Substitutions in a nanobody against an archaeal recombinase domain-containing protein

The target was a recombinase domain-containing protein from Archaea: MPLARWNVTSSVSKLGWLYTFDRYGWDVDEDNNFVENEKEQYWIEYIKVRHHENGISISQIARELNTWGVPTKRGKKWSHKQVSRILKTIH

The starting nanobody, numbered sequentially rather than by an antibody scheme, was: QVQLAESGGGLVQPGGSLRLSCSASGGDFDFIPMGWYRQAPGKQRELVASIHSFRRSYTNYADSVKGRFTISRDNVEKRVYLEMNNLKPEDTAVYYCNARDDGGSYWGQGTQVTVSS

In silico complex, binder last:
């Protein structure tokens, strides 16, 4: 007789599960809904087009954004890893 | 290489308006940010507004000018504008146009804005 086994899932943290997707480019409104961050979506588009269409290196994009004072989600500087993460993530 | 020239400064009464213009020559301005800084006597130069235009524009403003100043860019004419409304005496300064590439900054000579009754 098979044992009825509940997978204890983190589905109770449905809101938390929504927050684990790519946070750069998005904000959470006062009702805990995801909304687009228009300024961050602008820089996502810039990063993707400059790299994939214009052939600009990941390192140069990071330098551009830092020289221009464009902050990361946490208000820090861009690294090669952070730019690479934008390029690999669906937004 | 990159040369910037400001215009549109002058003397204006409190509550008045001015429009500054900056023309750019040389360089590739399609992908570099441009902006306006100001410096009052005895103070450090401070950012007023910046704009980067790619397929659309991203703008940033100092808190002290939000809602009163508007930065815009004409990519065909290679110009950046600062529309200044509801001017206050504390806006009195020399206003400088700025452009940045990945290696550094370029500055104009500045234009004086004086807000006084």
């Amino acid at each position: 007789m098979p044992l009825a086994r509940w997978n204890v899932t983190s589905s109770v943290s449905k809101l938390g599960w929504l927050y684990t997707f790519d946070r750069y480019g998005w904000d959470v409104d006062e009702d805990n809904n995801f909304v687009e961050n228009e300024k961050e979506q602008y820089w996502i588009e810039y990063i993707k087009v400059r790299h994939h269409e214009n052939g600009i290196s990941i390192s140069q994009i990071a330098r551009e954004l830092n020289t221009w004072g464009v902050p990361t989600k946490r208000g820090k500087k861009w690294s090669h890893k952070q730019v690479s993460r934008i390029l690999k993530t669906i937004h | 290489q990159v040369q910037l020239a400001e215009s549109g400064g002058g003397l204006v009464q409190p509550g008045g308006s001015l429009r500054l213009s900056c023309s750019a020559s040389g360089g590739d301005f399609d992908f570099i940010p441009m902006g306006w800084y100001r410096q009052a006597p005895g103070k450090q130069r401070e950012l007023v507004a910046s704009i980067h235009s790619f397929r659309r524009s991203y703008t940033n403003y100092a808190d002290s000018v939000k809602g009163r100043f508007t930065i815009s860019r004409d990519n065909v004419e290679k110009r950046v504008y600062l529309e200044m409304n509801n001017l206050k005496p504390e806006d009195t300064a020399v206003y400088y146009c700025n452009a940045r590439d990945d290696g550094g900054s370029y500055w104009g000579q500045g234009t004086q804005v004086t807000v006084s009754s």

All structures and outcomes were computed by a predictive model, not measured.

The first mutant was H52F+F54Y+D101E. In the binder's CDR2, His52 hydrogen-bonded to target Tyr42 and lay against Tyr42, Trp43, Tyr46 and Trp68, while Phe54 met target Tyr42, Glu45, Tyr46 and Val49. Asp101 in CDR3 grazed target Thr67 and Trp68. Predicted affinity fell, and the starting design remained the reference. The mutant could not be placed reliably, so contacts offered no explanation.

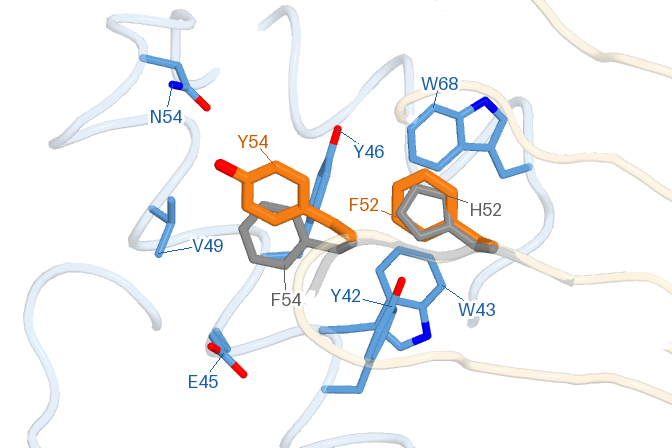
H52F and F54Y overlaid on the reference pose, with old side chains gray, new ones orange and target residues, including Tyr42 and Tyr46, blue. Each close-up shows one of several predicted models, with close polar atoms joined by dashes; the description keeps to bonds found in a majority of the models.

H52F+S57D+G103D replaced the same histidine, along with binder Ser57, which brushed target Tyr42, and binder Gly103, which had no stable partner. The set was predicted to be tolerated, with no clear change, and was not adopted. Phe52 kept the four aromatic neighbours and the backbone hydrogen bond to target Tyr42, suggesting that histidine's additional hydrogen bond was dispensable. Neither aspartate engaged the target steadily.

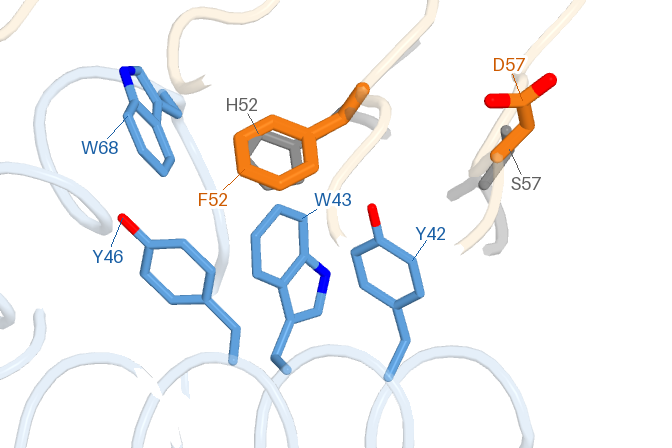
H52F and S57D with target Tyr42, Trp43, Tyr46 and Trp68.

P33Y+R100K+D102T altered binder Pro33 and Arg100, both resting on target Trp68, and binder Asp102, beside target Glu64. Predicted affinity rose, and this became the reference. Tyr33 reached target Trp43 as well as Trp68, Lys100 added a backbone hydrogen bond to target Trp68, and Thr102 stayed against the glutamate. Broader aromatic packing and less repulsion between acids may both have contributed.

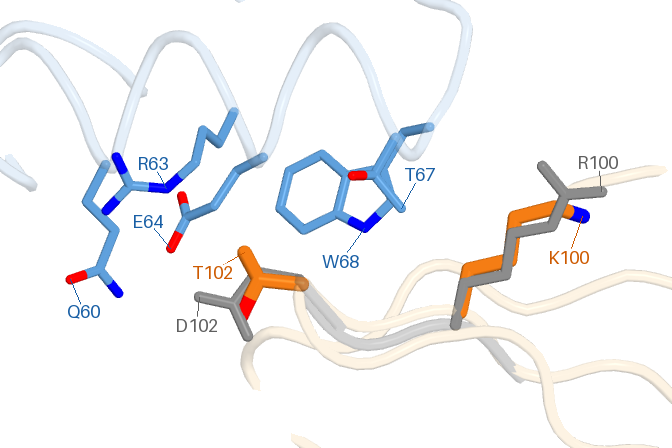
D102T and R100K with target Gln60, Arg63, Glu64, Thr67 and Trp68.

Next came R55Y+Y58G+T102N. Binder Arg55 formed salt bridges with target Glu45 and Glu53, Tyr58 lay across target Lys39, Tyr42 and Trp43, and Thr102 touched target Glu64. Predicted affinity was much lower. No dependable pose emerged, plausibly because charge pairing and a large packing surface were removed together.

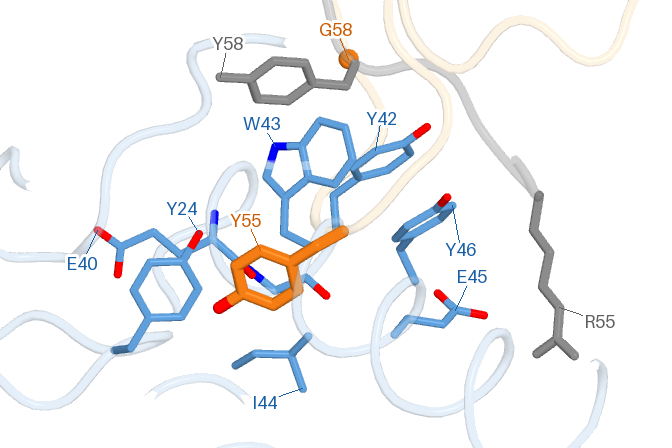
R55Y and Y58G overlaid on the reference pose, near target Tyr42, Trp43 and Glu45.

H52N+S53I+F54L changed three consecutive binder residues, each with a backbone hydrogen bond to target Tyr42. The rings of His52 and Phe54 also met target Tyr46. The combination was predicted to be severely damaging. Its binding mode was uncertain, though the loss of both rings was a possible cause.

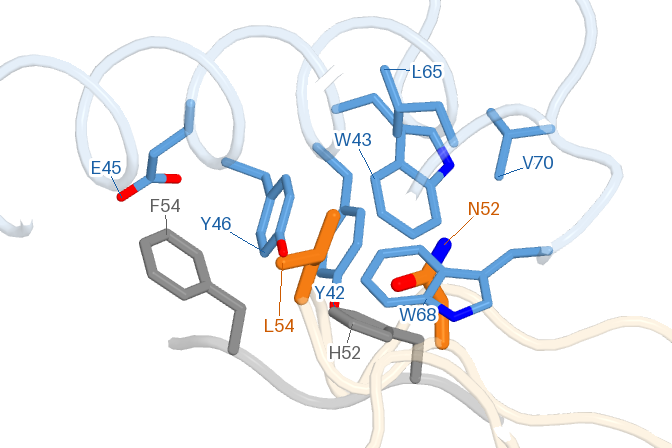
F54L and H52N overlaid on the reference pose, near target Tyr42, Tyr46 and Trp68.

H52F+S57D revisited binder His52, among the target's aromatic residues, and Ser57, at the edge of target Tyr42. Predicted affinity rose sharply, and both substitutions were carried forward. Phe52 nestled against target Tyr42, Trp43 and Trp68, while Asp57 remained peripheral. Binder Arg56 gained a backbone hydrogen bond to target Tyr42, although binder Phe54 lost some packing. A nonpolar ring probably suited this aromatic patch. The same pair had made no difference earlier, alongside G103D in the starting design, so its benefit appeared to depend on the surrounding sequence.

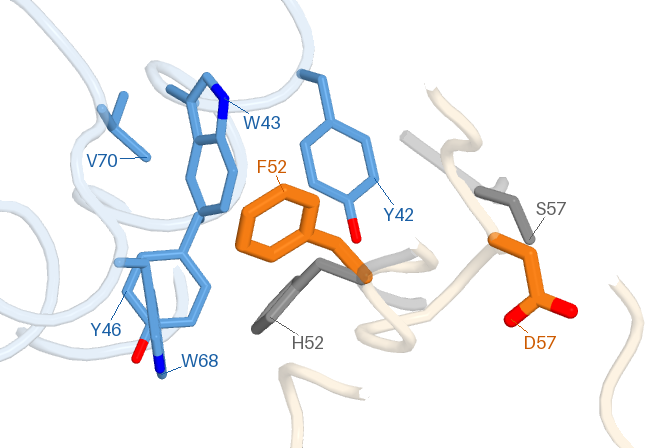
H52F and S57D with target Tyr42, Trp43, Tyr46, Trp68 and Val70.

Y33L+R55L+D101L put leucine at three binder positions. Tyr33 had leaned on target Trp68, Arg55 had paired with target Glu53, and Asp101 had skimmed target Thr67 and Trp68. The mutant was far inferior by the score. Leu33 and Leu101 kept their predecessors' partners, whereas Leu55 touched target Glu45 and Val49 without a salt bridge. Binder Phe52 also lost its backbone hydrogen bond. Removing a positive charge beside two target glutamates was a likely contributor.

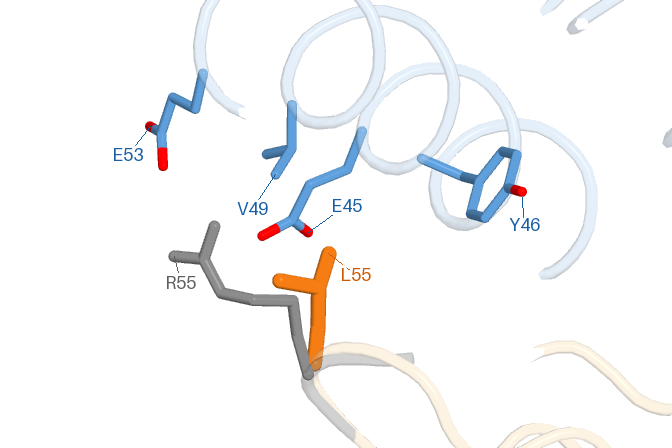
R55L with target Glu45, Tyr46, Val49 and Glu53.

F52V+T102D replaced binder Phe52, seated against target Tyr42, Trp43 and Trp68, and binder Thr102, which now hydrogen-bonded to target Gln60 and contacted Arg63 and Glu64. Predicted affinity fell steeply. The model found no convincing placement. Valine may have been too small for the aromatic patch, and aspartate may have been unwelcome near target Glu64.

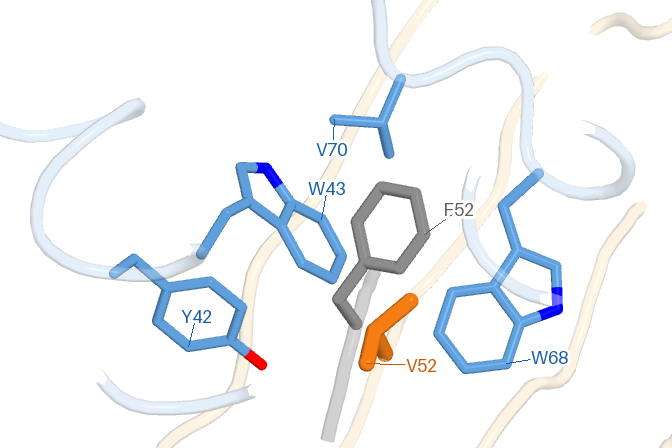
F52V with target Tyr42, Trp43, Trp68 and Val70.

F52I+K100Y+T102D changed those two positions plus binder Lys100, which had a backbone hydrogen bond to target Trp68. This was predicted to be highly damaging. The pose shifted, and Ile52 kept its backbone bond but packed only against target Trp43. Tyr100 reached target Gln60, Glu64 and Trp68, and Asp102 paired with target Arg50, while binder Arg55 and Arg56 lost salt bridges. The new CDR3 contacts apparently could not make up for the disturbed CDR2.

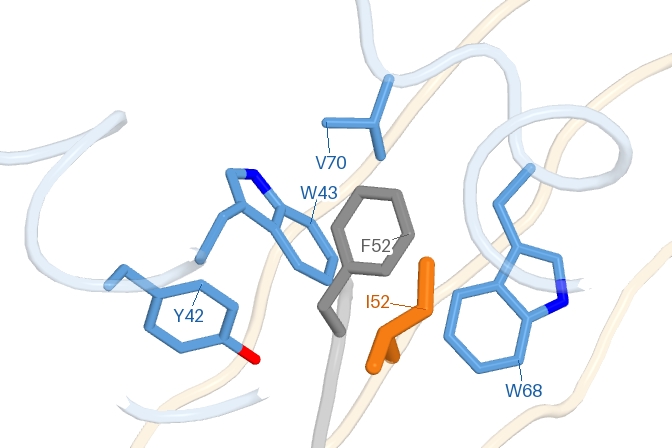
F52I with target Tyr42, Trp43, Trp68 and Val70.

F52I+T102D left the lysine in place, changing only the ring on the aromatic patch and the threonine beside target Glu64. Predicted affinity was again far below that of the reference. No trustworthy pose was obtained. K100Y was thus unnecessary for a large loss, but the other two substitutions could not be separated.

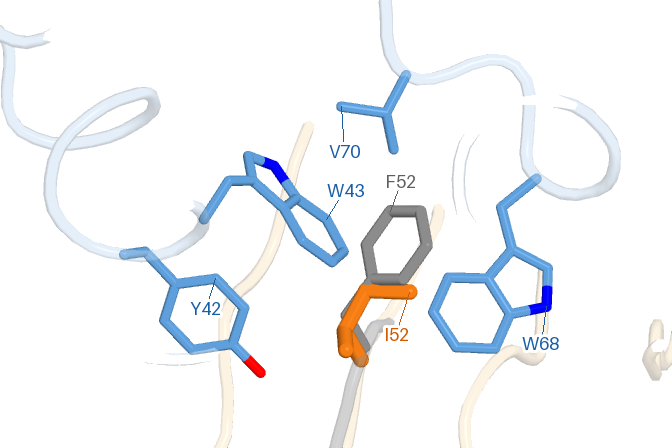
F52I in the double mutant, with target Tyr42, Trp43, Trp68 and Val70.

I32L+D101E+G103D involved binder Ile32, which touched target Tyr46 and Trp68, binder Asp101, marginally in contact with target Thr67 and Trp68, and the binder's unengaged Gly103. The set was predicted to be advantageous and became the reference. Leu32 made no lasting contact, but Glu101 gained a backbone hydrogen bond to target Trp68, and Asp103 formed a salt bridge with target Arg63. Binder Phe54, Lys100 and Thr102 also gained packing. A more fully engaged CDR3 probably outweighed the contacts lost in CDR1.

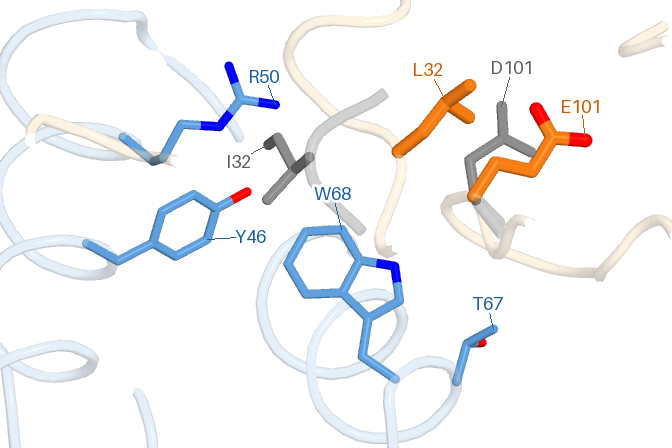
D101E and I32L with target Tyr46, Arg50, Thr67 and Trp68.

F52V+E101D+T102D followed. Binder Phe52 contacted target Tyr42, Trp43, Tyr46 and Trp68, Glu101 had its backbone bond to target Trp68, and Thr102 lay against target Gln60, Arg63 and Glu64. Predicted affinity was much lower. Val52 no longer reached target Tyr46 or Trp68, while Asp101 kept the backbone bond. Asp102 paired with target Arg63, but binder Asp103 lost that same partner. One salt bridge seemed merely to replace another, leaving the reduced aromatic packing uncompensated.

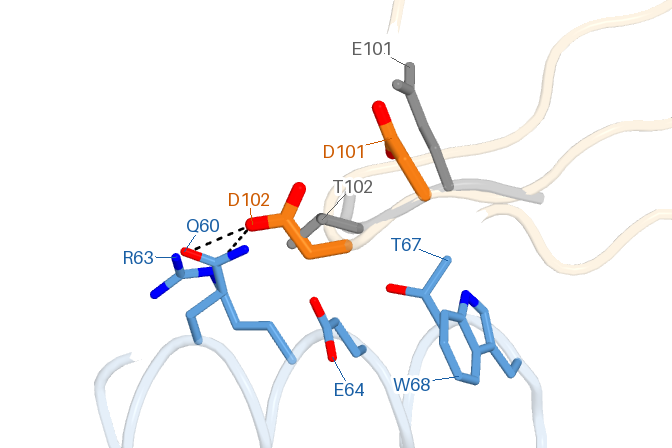
T102D and E101D with target Gln60, Arg63, Glu64, Thr67 and Trp68.

F52W+R56I+E101T enlarged the ring on the aromatic patch, changed the glutamate beside target Trp68, and removed binder Arg56, which lay against target Tyr42 and paired with Glu45. By the score, the mutant was greatly inferior. Its pose was unresolved, so crowding by tryptophan and loss of the salt bridge remained conjectures.

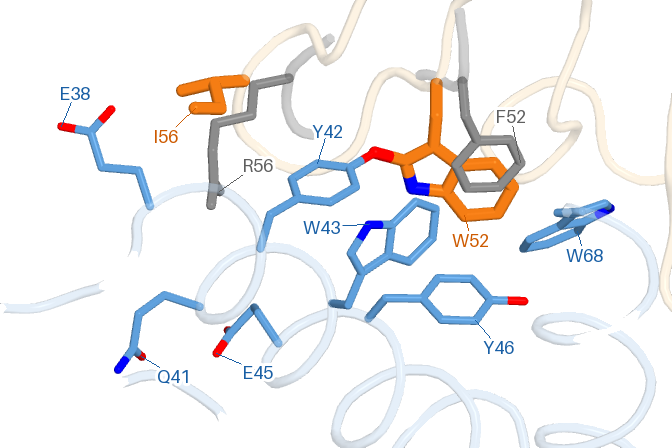
F52W and R56I with target residues including Tyr42, Trp43, Glu45 and Trp68.

F31Y+F54Y+R56G replaced that arginine and added hydroxyl groups to two binder rings. Phe31 had rested on target Tyr46 and Arg50, and Phe54 on target Glu45, Tyr46 and Val49. Predicted affinity fell sharply, and no reliable contacts could be read. Glycine could not supply the arginine's charge and may have loosened the loop, but the tyrosines could also have been responsible.

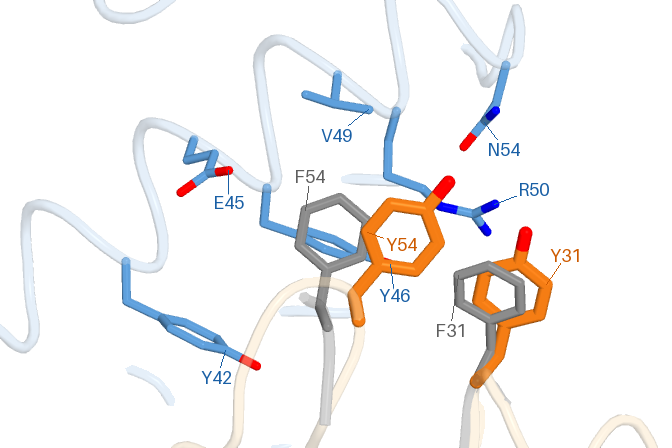
F54Y and F31Y overlaid on the reference pose, near target Tyr46, Val49 and Arg50.

F52W+T59D changed binder Phe52, on the aromatic patch, and Thr59, which only grazed target Lys39. The pair was predicted to be strongly damaging. Trp52 kept all four aromatic neighbours but lost the backbone hydrogen bond to target Tyr42, and Asp59 had no steady partner. Binder Phe31 lost contact with target Tyr46, and Lys100 lost its backbone bond to target Trp68. The bulkier ring may have nudged nearby loops out of position, although an effect of Asp59 was not excluded.

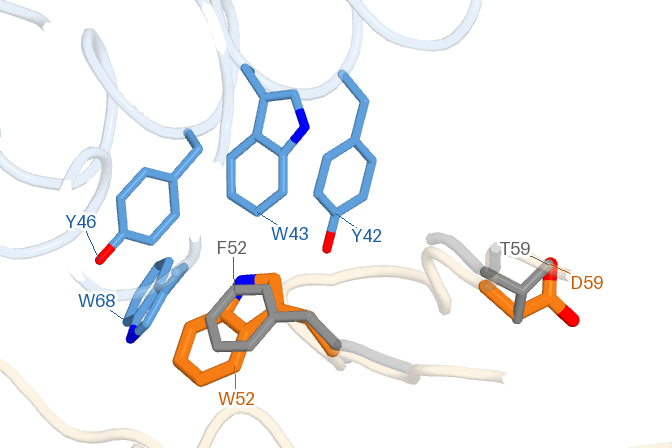
F52W and T59D with target Tyr42, Trp43, Tyr46 and Trp68.

F31Q+E101M+G104T altered binder Phe31, against target Tyr46 and Arg50, binder Glu101, bonded to target Trp68, and binder Gly104, just within reach of target Thr67. Predicted affinity was lower. Gln31 retained only target Arg50, while Met101 and Thr104 preserved the earlier contacts. Lost ring packing against target Tyr46 was the most visible candidate for the cause.

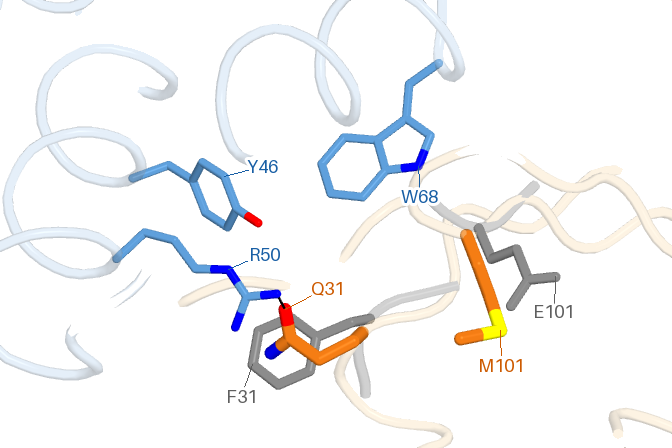
F31Q and E101M with target Tyr46, Arg50 and Trp68.

F54I+R56T replaced binder Phe54, which covered target Glu45, Tyr46 and Val49, and binder Arg56, which engaged target Tyr42 and Glu45. This mutant was inferior by the score. Both new residues kept their backbone hydrogen bonds to target Tyr42, but the packing and the salt bridge disappeared. The shorter, branched side chains probably lacked the necessary reach.

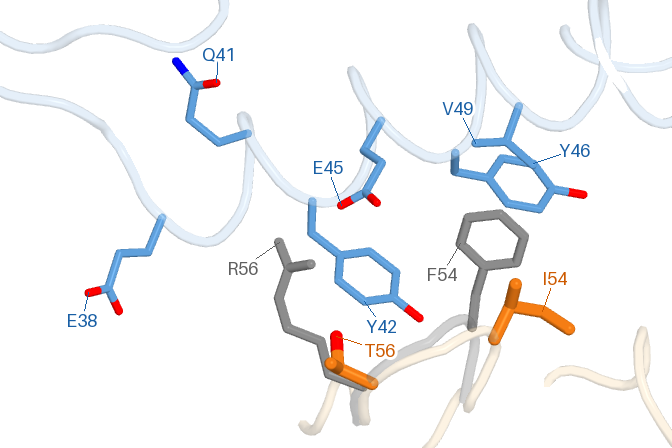
F54I and R56T with target residues including Tyr42, Glu45, Tyr46 and Val49.

F31L+K100R changed the binder ring beside target Tyr46 and Arg50, and the lysine lying along target Thr67 and Trp68. Predicted affinity fell. Leu31 exchanged target Tyr46 for Trp68, while Arg100 added a hydrogen bond to the backbone of target Trp68 but left Thr67. Binder Glu101 lost its backbone bond, and binder Phe54 and Thr102 lost some packing. These scattered losses seemingly outweighed the added bond.

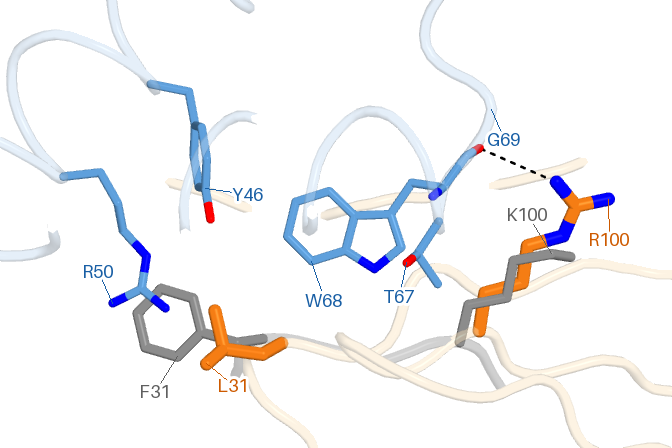
K100R and F31L with target Tyr46, Arg50, Thr67, Trp68 and Gly69.

The best design overall carried I32L+P33Y+H52F+S57D+R100K+D101E+D102T+G103D. Its interface was modelled with confidence, and its predicted affinity was far higher than that of the starting nanobody.

Its sequence was: QVQLAESGGGLVQPGGSLRLSCSASGGDFDFLYMGWYRQAPGKQRELVASIFSFRRDYTNYADSVKGRFTISRDNVEKRVYLEMNNLKPEDTAVYYCNAKETDGSYWGQGTQVTVSS

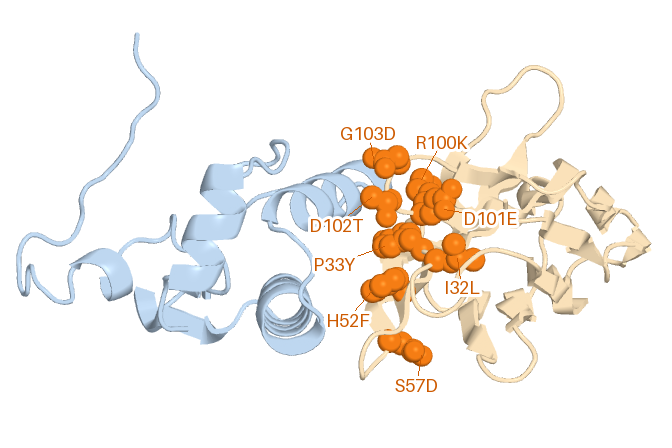
The final complex, with the target pale blue, the binder pale orange and side chains that differ from the start as orange spheres.

The predictions favored a binder that covered the target's aromatic patch of Tyr42, Trp43, Tyr46 and Trp68 with rings of its own: Phe31, Tyr33, Phe52, Phe54 and Tyr58. Backbone hydrogen bonds tied CDR2 to target Tyr42 and CDR3 to target Thr67 and Trp68. Around this core, the preferred design matched charges, with binder Arg55 and Arg56 facing the acidic patch of target Glu45 and Glu53, and binder Asp103 facing target Arg63. It also placed lysine at binder position 100 and a small, neutral threonine at 102.

The predictions disfavored mutants with a smaller nonaromatic residue or a bulky tryptophan at binder position 52, as well as those that replaced Phe31, Phe54 or Tyr58, removed either CDR2 arginine, or returned aspartate to position 102. Because the substitutions came in groups, these single-position preferences were inferences, and the most extensively probed was that for phenylalanine at position 52.